# Variants of a minibinder against Acetobacter cytochrome c-552

The target is cytochrome c-552 class I from Acetobacter.

Target sequence: MLSSRFAYRLLCGGMLLFVAACSPKSGSSLYGTNCGICHHGGDGMPGSVPPLVNRIDQIASTPEGRKYLADVLMNGVSGPIKANGAAYSAEMPPFRYLKDEEVAAILTWLSQRGNLKPAPTISAADIATARADRKSAGKVAGEREELDRTHPIP

Starting binder sequence: PSEEKFTKEELDRKLEEYIKKNPESYEMFMALKYFEETGDESYIPELFKDHDMTKEDILRFLRVIQKTVLKAILQ

Predicted complex (target, then binder):
């Protein structure tokens, strides 16, 4: 005999399956679609596009780092930067066509690809704050430089 | 720089091979190709419609992607 608990699970499972089929894409899928063309599997392109793996988790470990990451995705970044000791001339475009939840999912997934445990989480609220405070890609590079003085960026 | 050592046809073929290696980025590649083929910045690919992207944001996005893909192809 079906119990009310079993019947409830079937009904909720059916409803959740419909909602899950309409849910946003995963962080890994969104990364592949939006970032992989330049950053590949997360190692970037030596001399051209900086790596992300083992870097995003360290950057995201502070509120200032999460703000910077959100600002990069909302405005882009343009200017000289270092990543893992190598110099790059950053030229990254804005990704404002993505929803706040989608950007947060990408960054959190990238954070999970690093060594910090537990991996830092970037929130949709972090992204929403940056979206509301539009700035130039050059100003984002200046923000990076200031952050690097107090919380060195790998 | 050695950017001029390929014909347009060779560059198109290399672009297609690059897309094959990066199938998860297909929508982005189609947006790039569509913008290049039309030449009309007001003919925005469907990916960017009704989103928080200004015309300037879209143009910068597409130009950076083109430059980066070209660097990858010419290596």
């Amino acid at each position: 005999m079906l119990s009310s608990r079993f019947a409830y699970r079937l009904l909720c499972g059916g409803m959740l399956l419909f909602v899950a089929a309409c849910s946003p894409k995963s962080g890994s899928s969104l990364y592949g679609t939006n970032c992989g063309i330049c950053h590949h599997g997360g190692d970037g392109m030596p001399g051209s596009v900086p790596p992300l793996v083992n870097r995003i988790d360290q950057i995201a470990s502070t509120p200032e780092g999460r703000k910077y990451l959100a600002d990069v995705l909302m405005n882009g970044v343009s200017g000289p930067i270092k990543a893992n000791g190598a110099a790059y001339s950053a030229e990254m475009p804005p990704f404002r066509y993505l929803k706040d939840e989608e950007v947060a999912a990408i960054l959190t997934w990238l954070s999970q690809r690093g060594n910090l445990k537990p991996a830092p989480t970037i929130s949709a609220a972090d992204i929403a704050t940056a979206r509301a405070d539009r700035k130039s890609a050059g100003k984002v590079a200046g923000e990076r430089e200031e952050l690097d003085r107090t919380h060195p960026i790998p | 720089p050695s950017e001029e050592k390929f014909t347009k046809e060779e560059l198109d073929r290399k672009l297609e091979e690059y897309i094959k290696k990066n199938p998860e980025s297909y929508e982005m590649f189609m947006a790039l190709k569509y913008f290049e083929e039309t030449g009309d910045e007001s003919y925005i690919p469907e990916l960017f419609k009704d989103h928080d992207m200004t015309k300037e944001d879209i143009l910068r996005f597409l130009r950076v992607i083109q430059k980066t893909v070209l660097k990858a192809i010419l290596q």

All structures, and the effect of each change on binding, are computed rather than measured.

## S25F

Relative to the starting design, S25F is predicted to strongly favor complex formation. In binder helix 2, both serine and phenylalanine rest against target Ile37, but the aromatic ring probably buries this nonpolar side chain more fully. Elsewhere, binder Asn22 and Glu24 gain hydrogen bonds to the target's Gly32 backbone and Thr33, respectively, and binder Met28 meets target Tyr97. The change is carried forward.

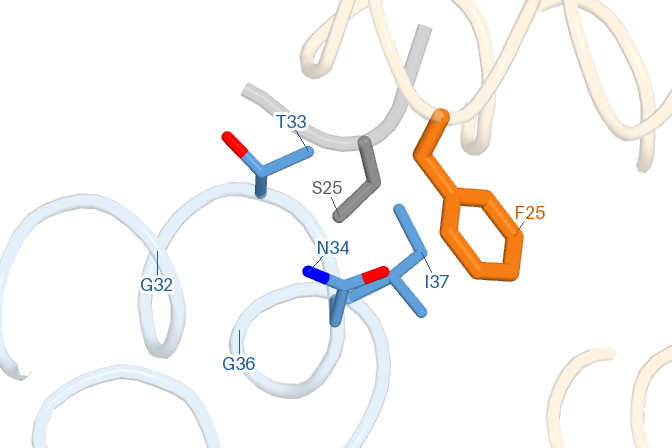
S25F near target Thr33, Asn34 and Ile37, with the old side chain in gray, the new one in orange and target residues in blue. Each close-up shows one of several predicted models, with close polar atoms joined by dashes; a bond that most other predictions lack is treated as absent in the text.

## I65M

I65M, compared with the best design so far, is predicted to reduce affinity sharply. Binder Ile65, in helix 4, lies against target Pro93, whereas methionine contacts target Ile37 and Cys38. The hydrogen bonds just gained by binder Asn22 and Glu24 disappear. Although helix 4 makes new contacts, the longer, unbranched side chain may seat the binder less well. Ile65 stays.

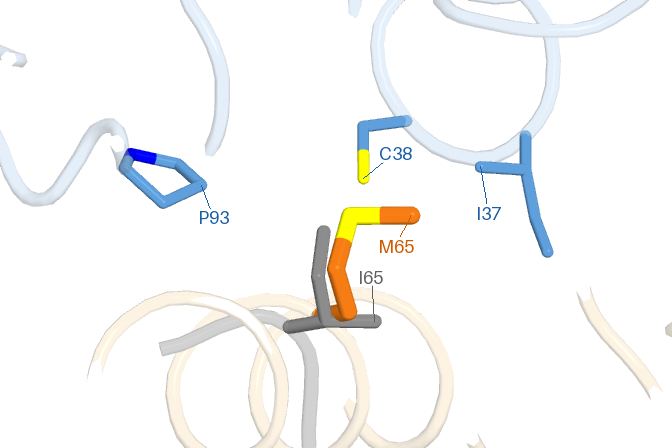
I65M with target Ile37, Cys38 and Pro93.

## E27L

E27L leaves the design a much weaker binder in the prediction. Neither side chain at this helix 2 position has a stable target contact, so the effect appears indirect. Binder Tyr18 loses its hydrogen bonds to target His40 and the Ile37 backbone, and binder Ile19 parts from target Ile37. New contacts by binder Asn22 and Glu24 suggest a shifted pose. Glu27 is kept.

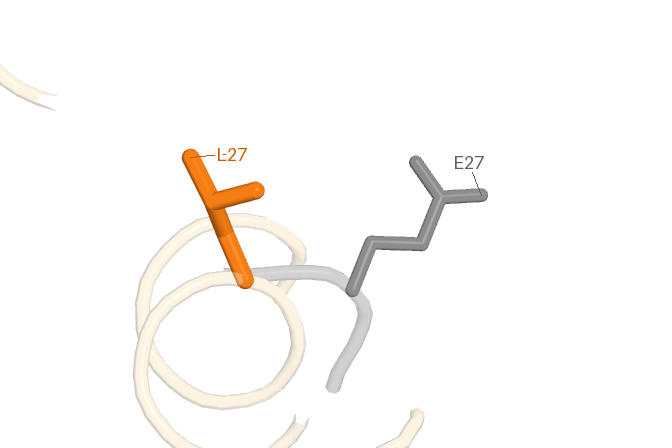
E27L with the old binder overlaid on the new pose and no target residue close enough to draw.

## D52E

It seems that D52E, placed in the best design so far, is inconsequential for predicted binding. Asp52, in the binder loop between helices 3 and 4, forms salt bridges with target Arg96 and Arg131. The longer glutamate keeps the Arg96 bridge and a backbone hydrogen bond to target Arg134. A new bond from the binder's His51 backbone to target Arg131 may offset the lost bridge. The change is not adopted.

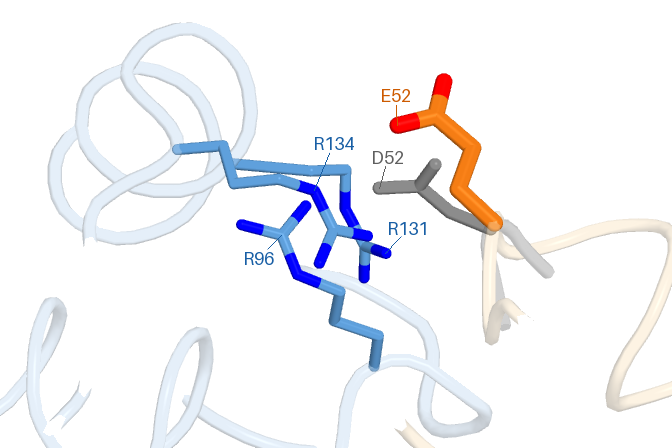
D52E with target Arg96, Arg131 and Arg134.

## H51K

After H51K, the binder is expected to match the best design so far in affinity. His51, in binder helix 3, touches target Tyr97 and Lys99. Lysine retains only the Tyr97 contact, plausibly through its aliphatic stem, and binder Met28 loses touch with that tyrosine. Neither loss appears costly, and His51 remains.

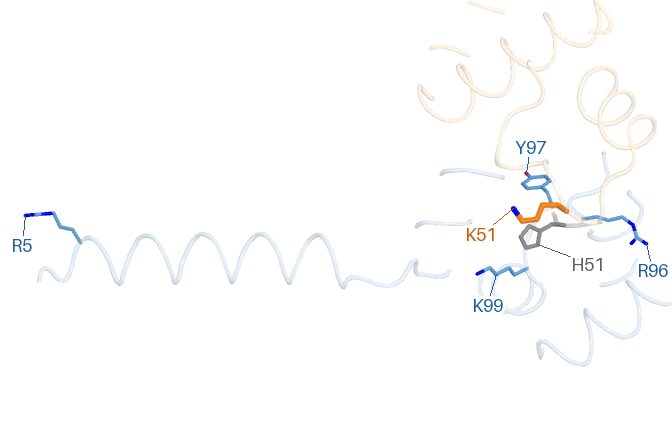
H51K with target Arg96, Tyr97 and Lys99.

## L47A

The L47A candidate should, by prediction, bind more tightly than the best design so far. Leu47, in binder helix 3, leans on target Tyr97, which alanine only grazes. No new contact explains the gain. Alanine's high helix propensity could contribute, or leucine may fit awkwardly here. Ala47 is carried forward alongside Phe25.

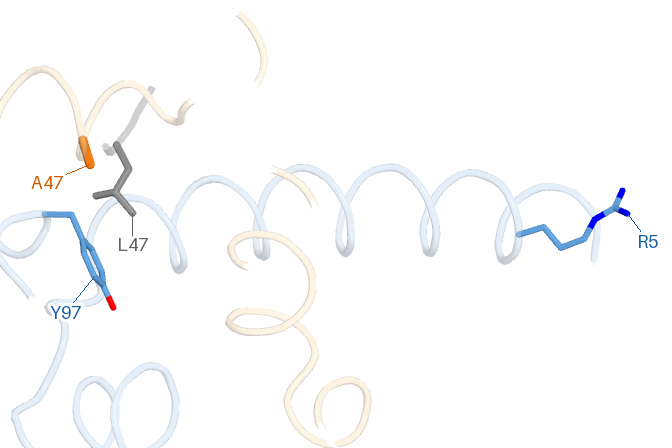
L47A with target Arg5 and Tyr97.

## H51K and I65R

Relative to the best design so far, H51K with I65R is computed to disfavor complex formation. Binder Lys51 still touches target Tyr97 but lacks the histidine residue's hydrogen bonds to that backbone and to target Arg131. Binder Arg65 trades target Pro93 for Ile37, while binder Tyr18 loses its hold on target Ile37 and His40.

Since H51K alone is neutral before L47A, suspicion falls on I65R, which brings a charge to a nonpolar patch, but this candidate does not separate the two. Neither is kept.

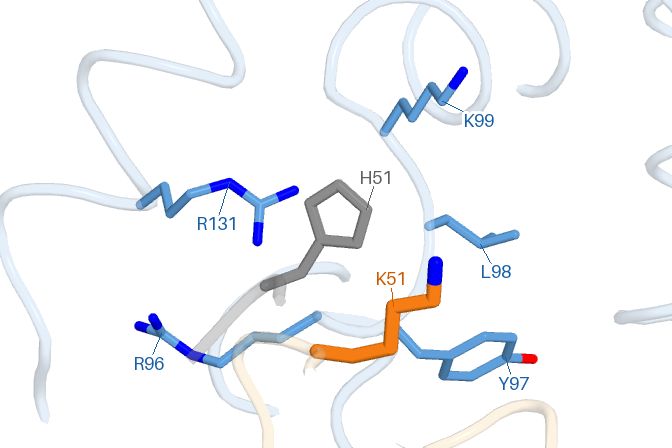
H51K with target Arg96, Tyr97, Lys99 and Arg131.

## A47S

A47S, compared with the best design so far, is predicted to preserve affinity. Like alanine, serine at this helix 3 position scarcely reaches target Tyr97. A small polar residue is thus tolerated, and because serine is a poorer helix former, helix propensity alone is unlikely to explain the gain from L47A. The binder keeps Ala47.

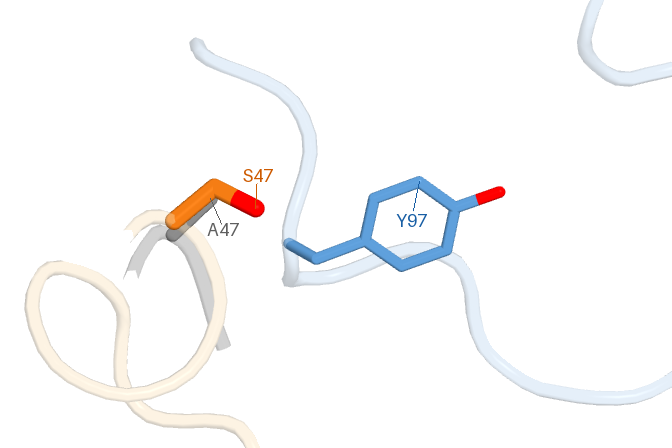
A47S beside target Tyr97.

## F61W

F61W leaves the design an equally good binder, as modelled. Phe61, in binder helix 4, sits against target Pro93, Phe95 and Tyr97. Tryptophan keeps the proline and tyrosine contacts but not the phenylalanine, and binder Asp52 loses a salt bridge to target Arg134. The site seems to accept a larger aromatic ring without profiting from it, and Phe61 stays.

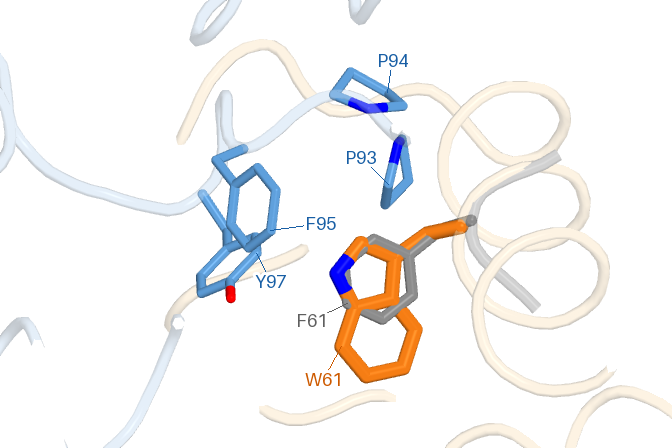
F61W with target Pro93, Pro94, Phe95 and Tyr97.

## K5D and D52G

It seems that K5D and D52G, placed together in the best design so far, are favorable to predicted binding. Binder position 5, in the N-terminal loop, has no lasting target contact before or after. Binder Gly52 gives up the aspartate's salt bridges to target Arg96 and Arg134 but retains the backbone hydrogen bond to Arg134.

The contacts do not explain the gain. Glycine may relax the loop, or Asp5 may alter the binder's electrostatics, and neither can be credited alone. Both are carried forward.

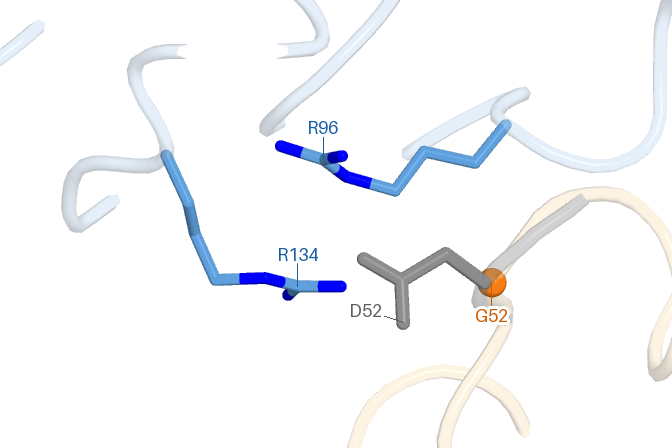
D52G with target Arg96 and Arg134.

## L15I

After L15I, the binder is predicted to show about the same affinity as the best design so far. Neither isomer at this helix 1 position engages the target consistently. Binder Thr68 gains a contact with target Cys38, and binder Tyr18 loses its hydrogen bond to the target's Ile37 backbone, with no evident net effect. Leu15 is retained.

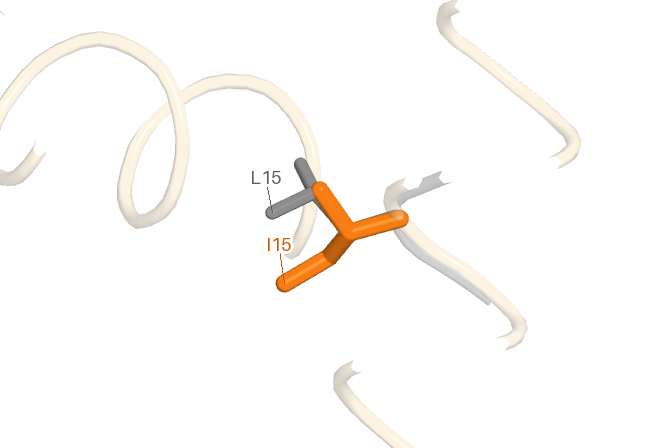
L15I, with no target residue near enough to be shown.

## N22S

The N22S candidate is expected to bind about as well as the best design so far. Asn22, in the binder loop before helix 2, forms hydrogen bonds to the backbone of target Gly32 and Thr33. The shorter serine loses these and only brushes target Ile37. The bonds may be worth little more than those the same groups could make with water. Asn22 stays.

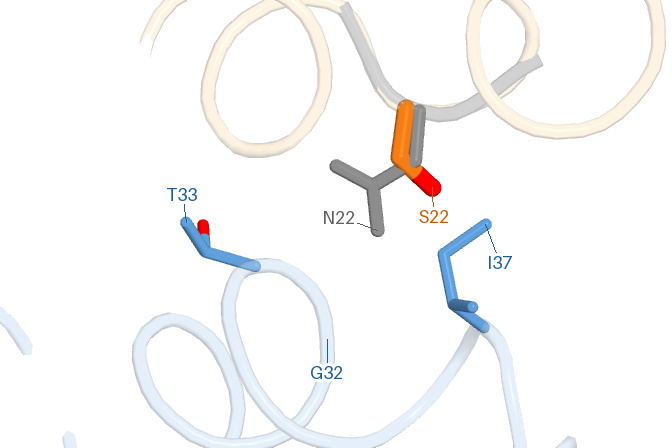
N22S with target Gly32, Thr33 and Ile37.

## F48L

Relative to the best design so far, F48L is predicted to disfavor complex formation. Both residues at this helix 3 position contact target Tyr97, but leucine is smaller and cannot offer ring-to-ring packing. Binder Met53 also comes away from target Pro94, suggesting that the phenylalanine helps position its neighbors. The binder keeps Phe48.

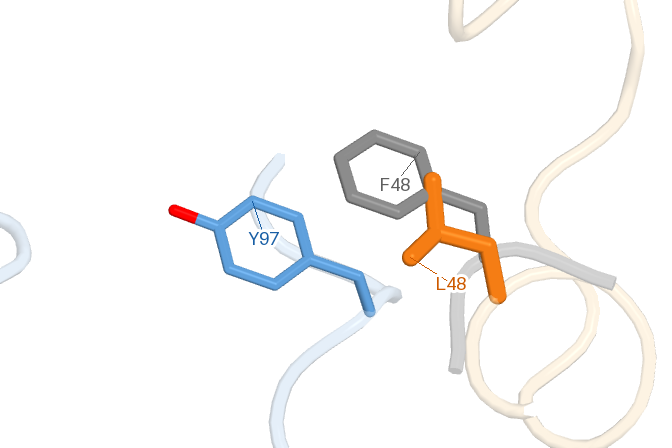
F48L beside target Tyr97.

## A47Y

A47Y leaves the design a comparable binder in the prediction. Tyrosine restores real contact between this helix 3 position and target Tyr97, without benefit. With alanine, serine and tyrosine faring alike, bulk alone does not account for leucine's disadvantage, which the contacts leave unexplained. Ala47 remains.

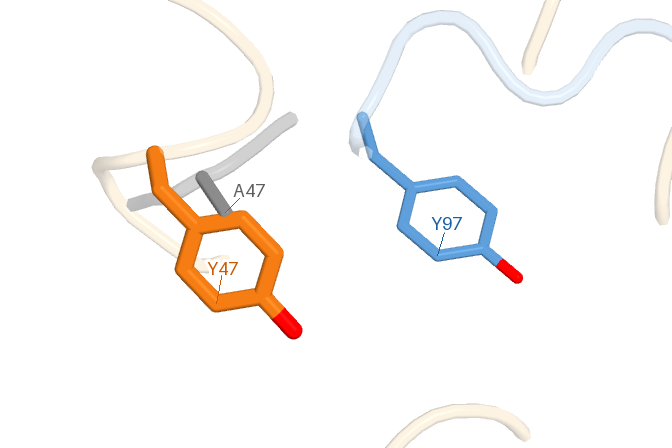
A47Y beside target Tyr97.

## D57P

It seems that D57P, placed in the best design so far, is unfavorable to predicted binding. Asp57, in binder helix 4, touches target Pro94 and forms a salt bridge with target Arg134, and proline does neither. The backbones of binder His51 and Gly52 also lose their hydrogen bonds to target Arg131 and Arg134. Both the missing charge and proline's constraint on the backbone may contribute. Asp57 is kept.

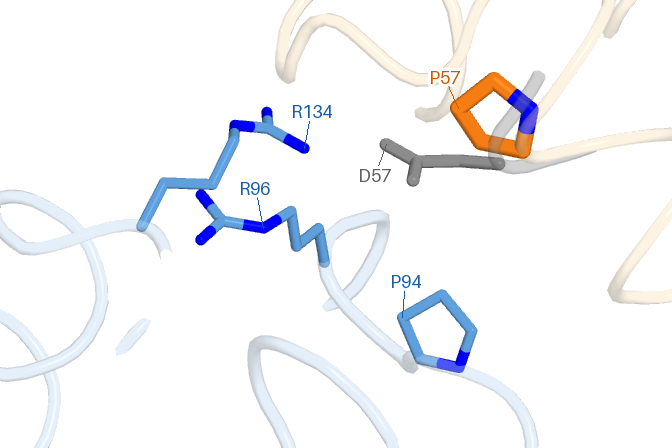
D57P with target Pro94, Arg96 and Arg134.

## M53D and R60I

After M53D and R60I, the binder is expected to lose affinity relative to the best design so far. Met53, in the binder loop before helix 4, nestles against target Pro94, Arg96 and Tyr97, whereas the short, charged aspartate only skims the last two. Arg60, in binder helix 4, bonds to the backbone of target Asn75 and touches target Pro94, while isoleucine makes no stable contact.

Backbone hydrogen bonds from the binder to target Arg131 and Arg134 also vanish. Lost nonpolar packing, lost polar reach or both could be responsible. Neither change is kept.

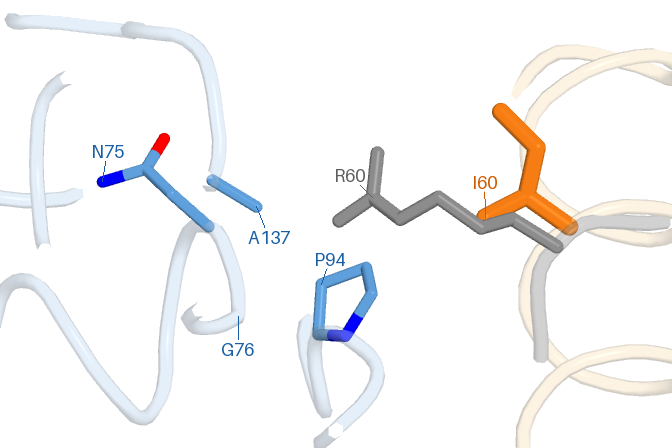
R60I with target Asn75, Gly76, Pro94 and Ala137.

## E24D

The E24D candidate should, as computed, bind about as well as the best design so far. Glu24, in binder helix 2, forms a salt bridge with target Lys25 and both touches and hydrogen-bonds to target Thr33. The shorter aspartate keeps only a glancing contact with Thr33, which suggests that these polar interactions add little on balance. Glu24 stays.

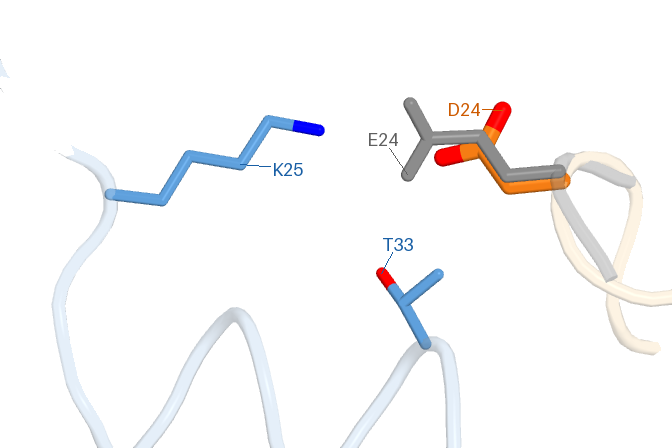
E24D with target Lys25 and Thr33.

## K5D, S25F, L47A and D52G together

The best design overall carries K5D, S25F, L47A and D52G. It is predicted to bind far better than the starting design, and its interface is modelled with confidence.

Final binder sequence: PSEEDFTKEELDRKLEEYIKKNPEFYEMFMALKYFEETGDESYIPEAFKDHGMTKEDILRFLRVIQKTVLKAILQ

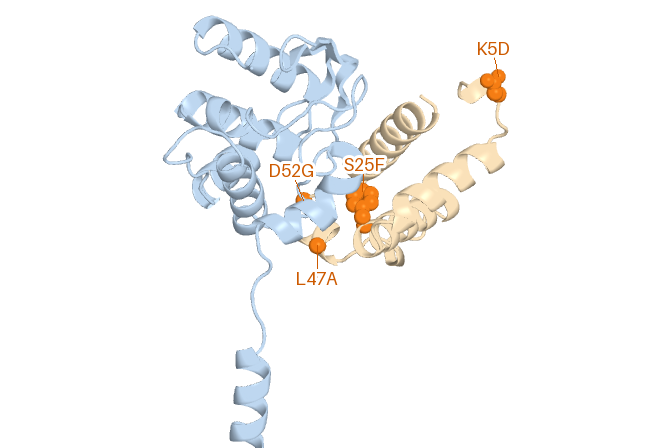
The final complex, with the target in pale blue, the binder in pale orange and side chains that differ from the start as orange spheres.

The predictions favor a binder that covers two largely nonpolar patches. At target Ile37, they prefer phenylalanine to serine at binder position 25, with binder Tyr18 alongside and hydrogen-bonded to target His40. Along target Pro93 to Tyr97, they favor an aromatic ring at binder position 48, phenylalanine or tryptophan at 61, and branched isoleucine at 65. Around this patch, binder Asp57 supplies a negative charge for target Arg134. The binder's nonpolar Met53 and long, hydrogen-bonding Arg60 are also best retained, though they are tested only as a pair.

Binder position 47 does better with alanine, serine or tyrosine than with leucine, and Gly52 is favored in company with Asp5. Positions 15, 22, 24 and 51 of the binder tolerate the single changes tried, so not every hydrogen bond or salt bridge needs preserving. The predictions argue against methionine and probably arginine at binder position 65, leucine at 48, proline at 57, and leucine at 27, even though that last position has no stable contact with the target.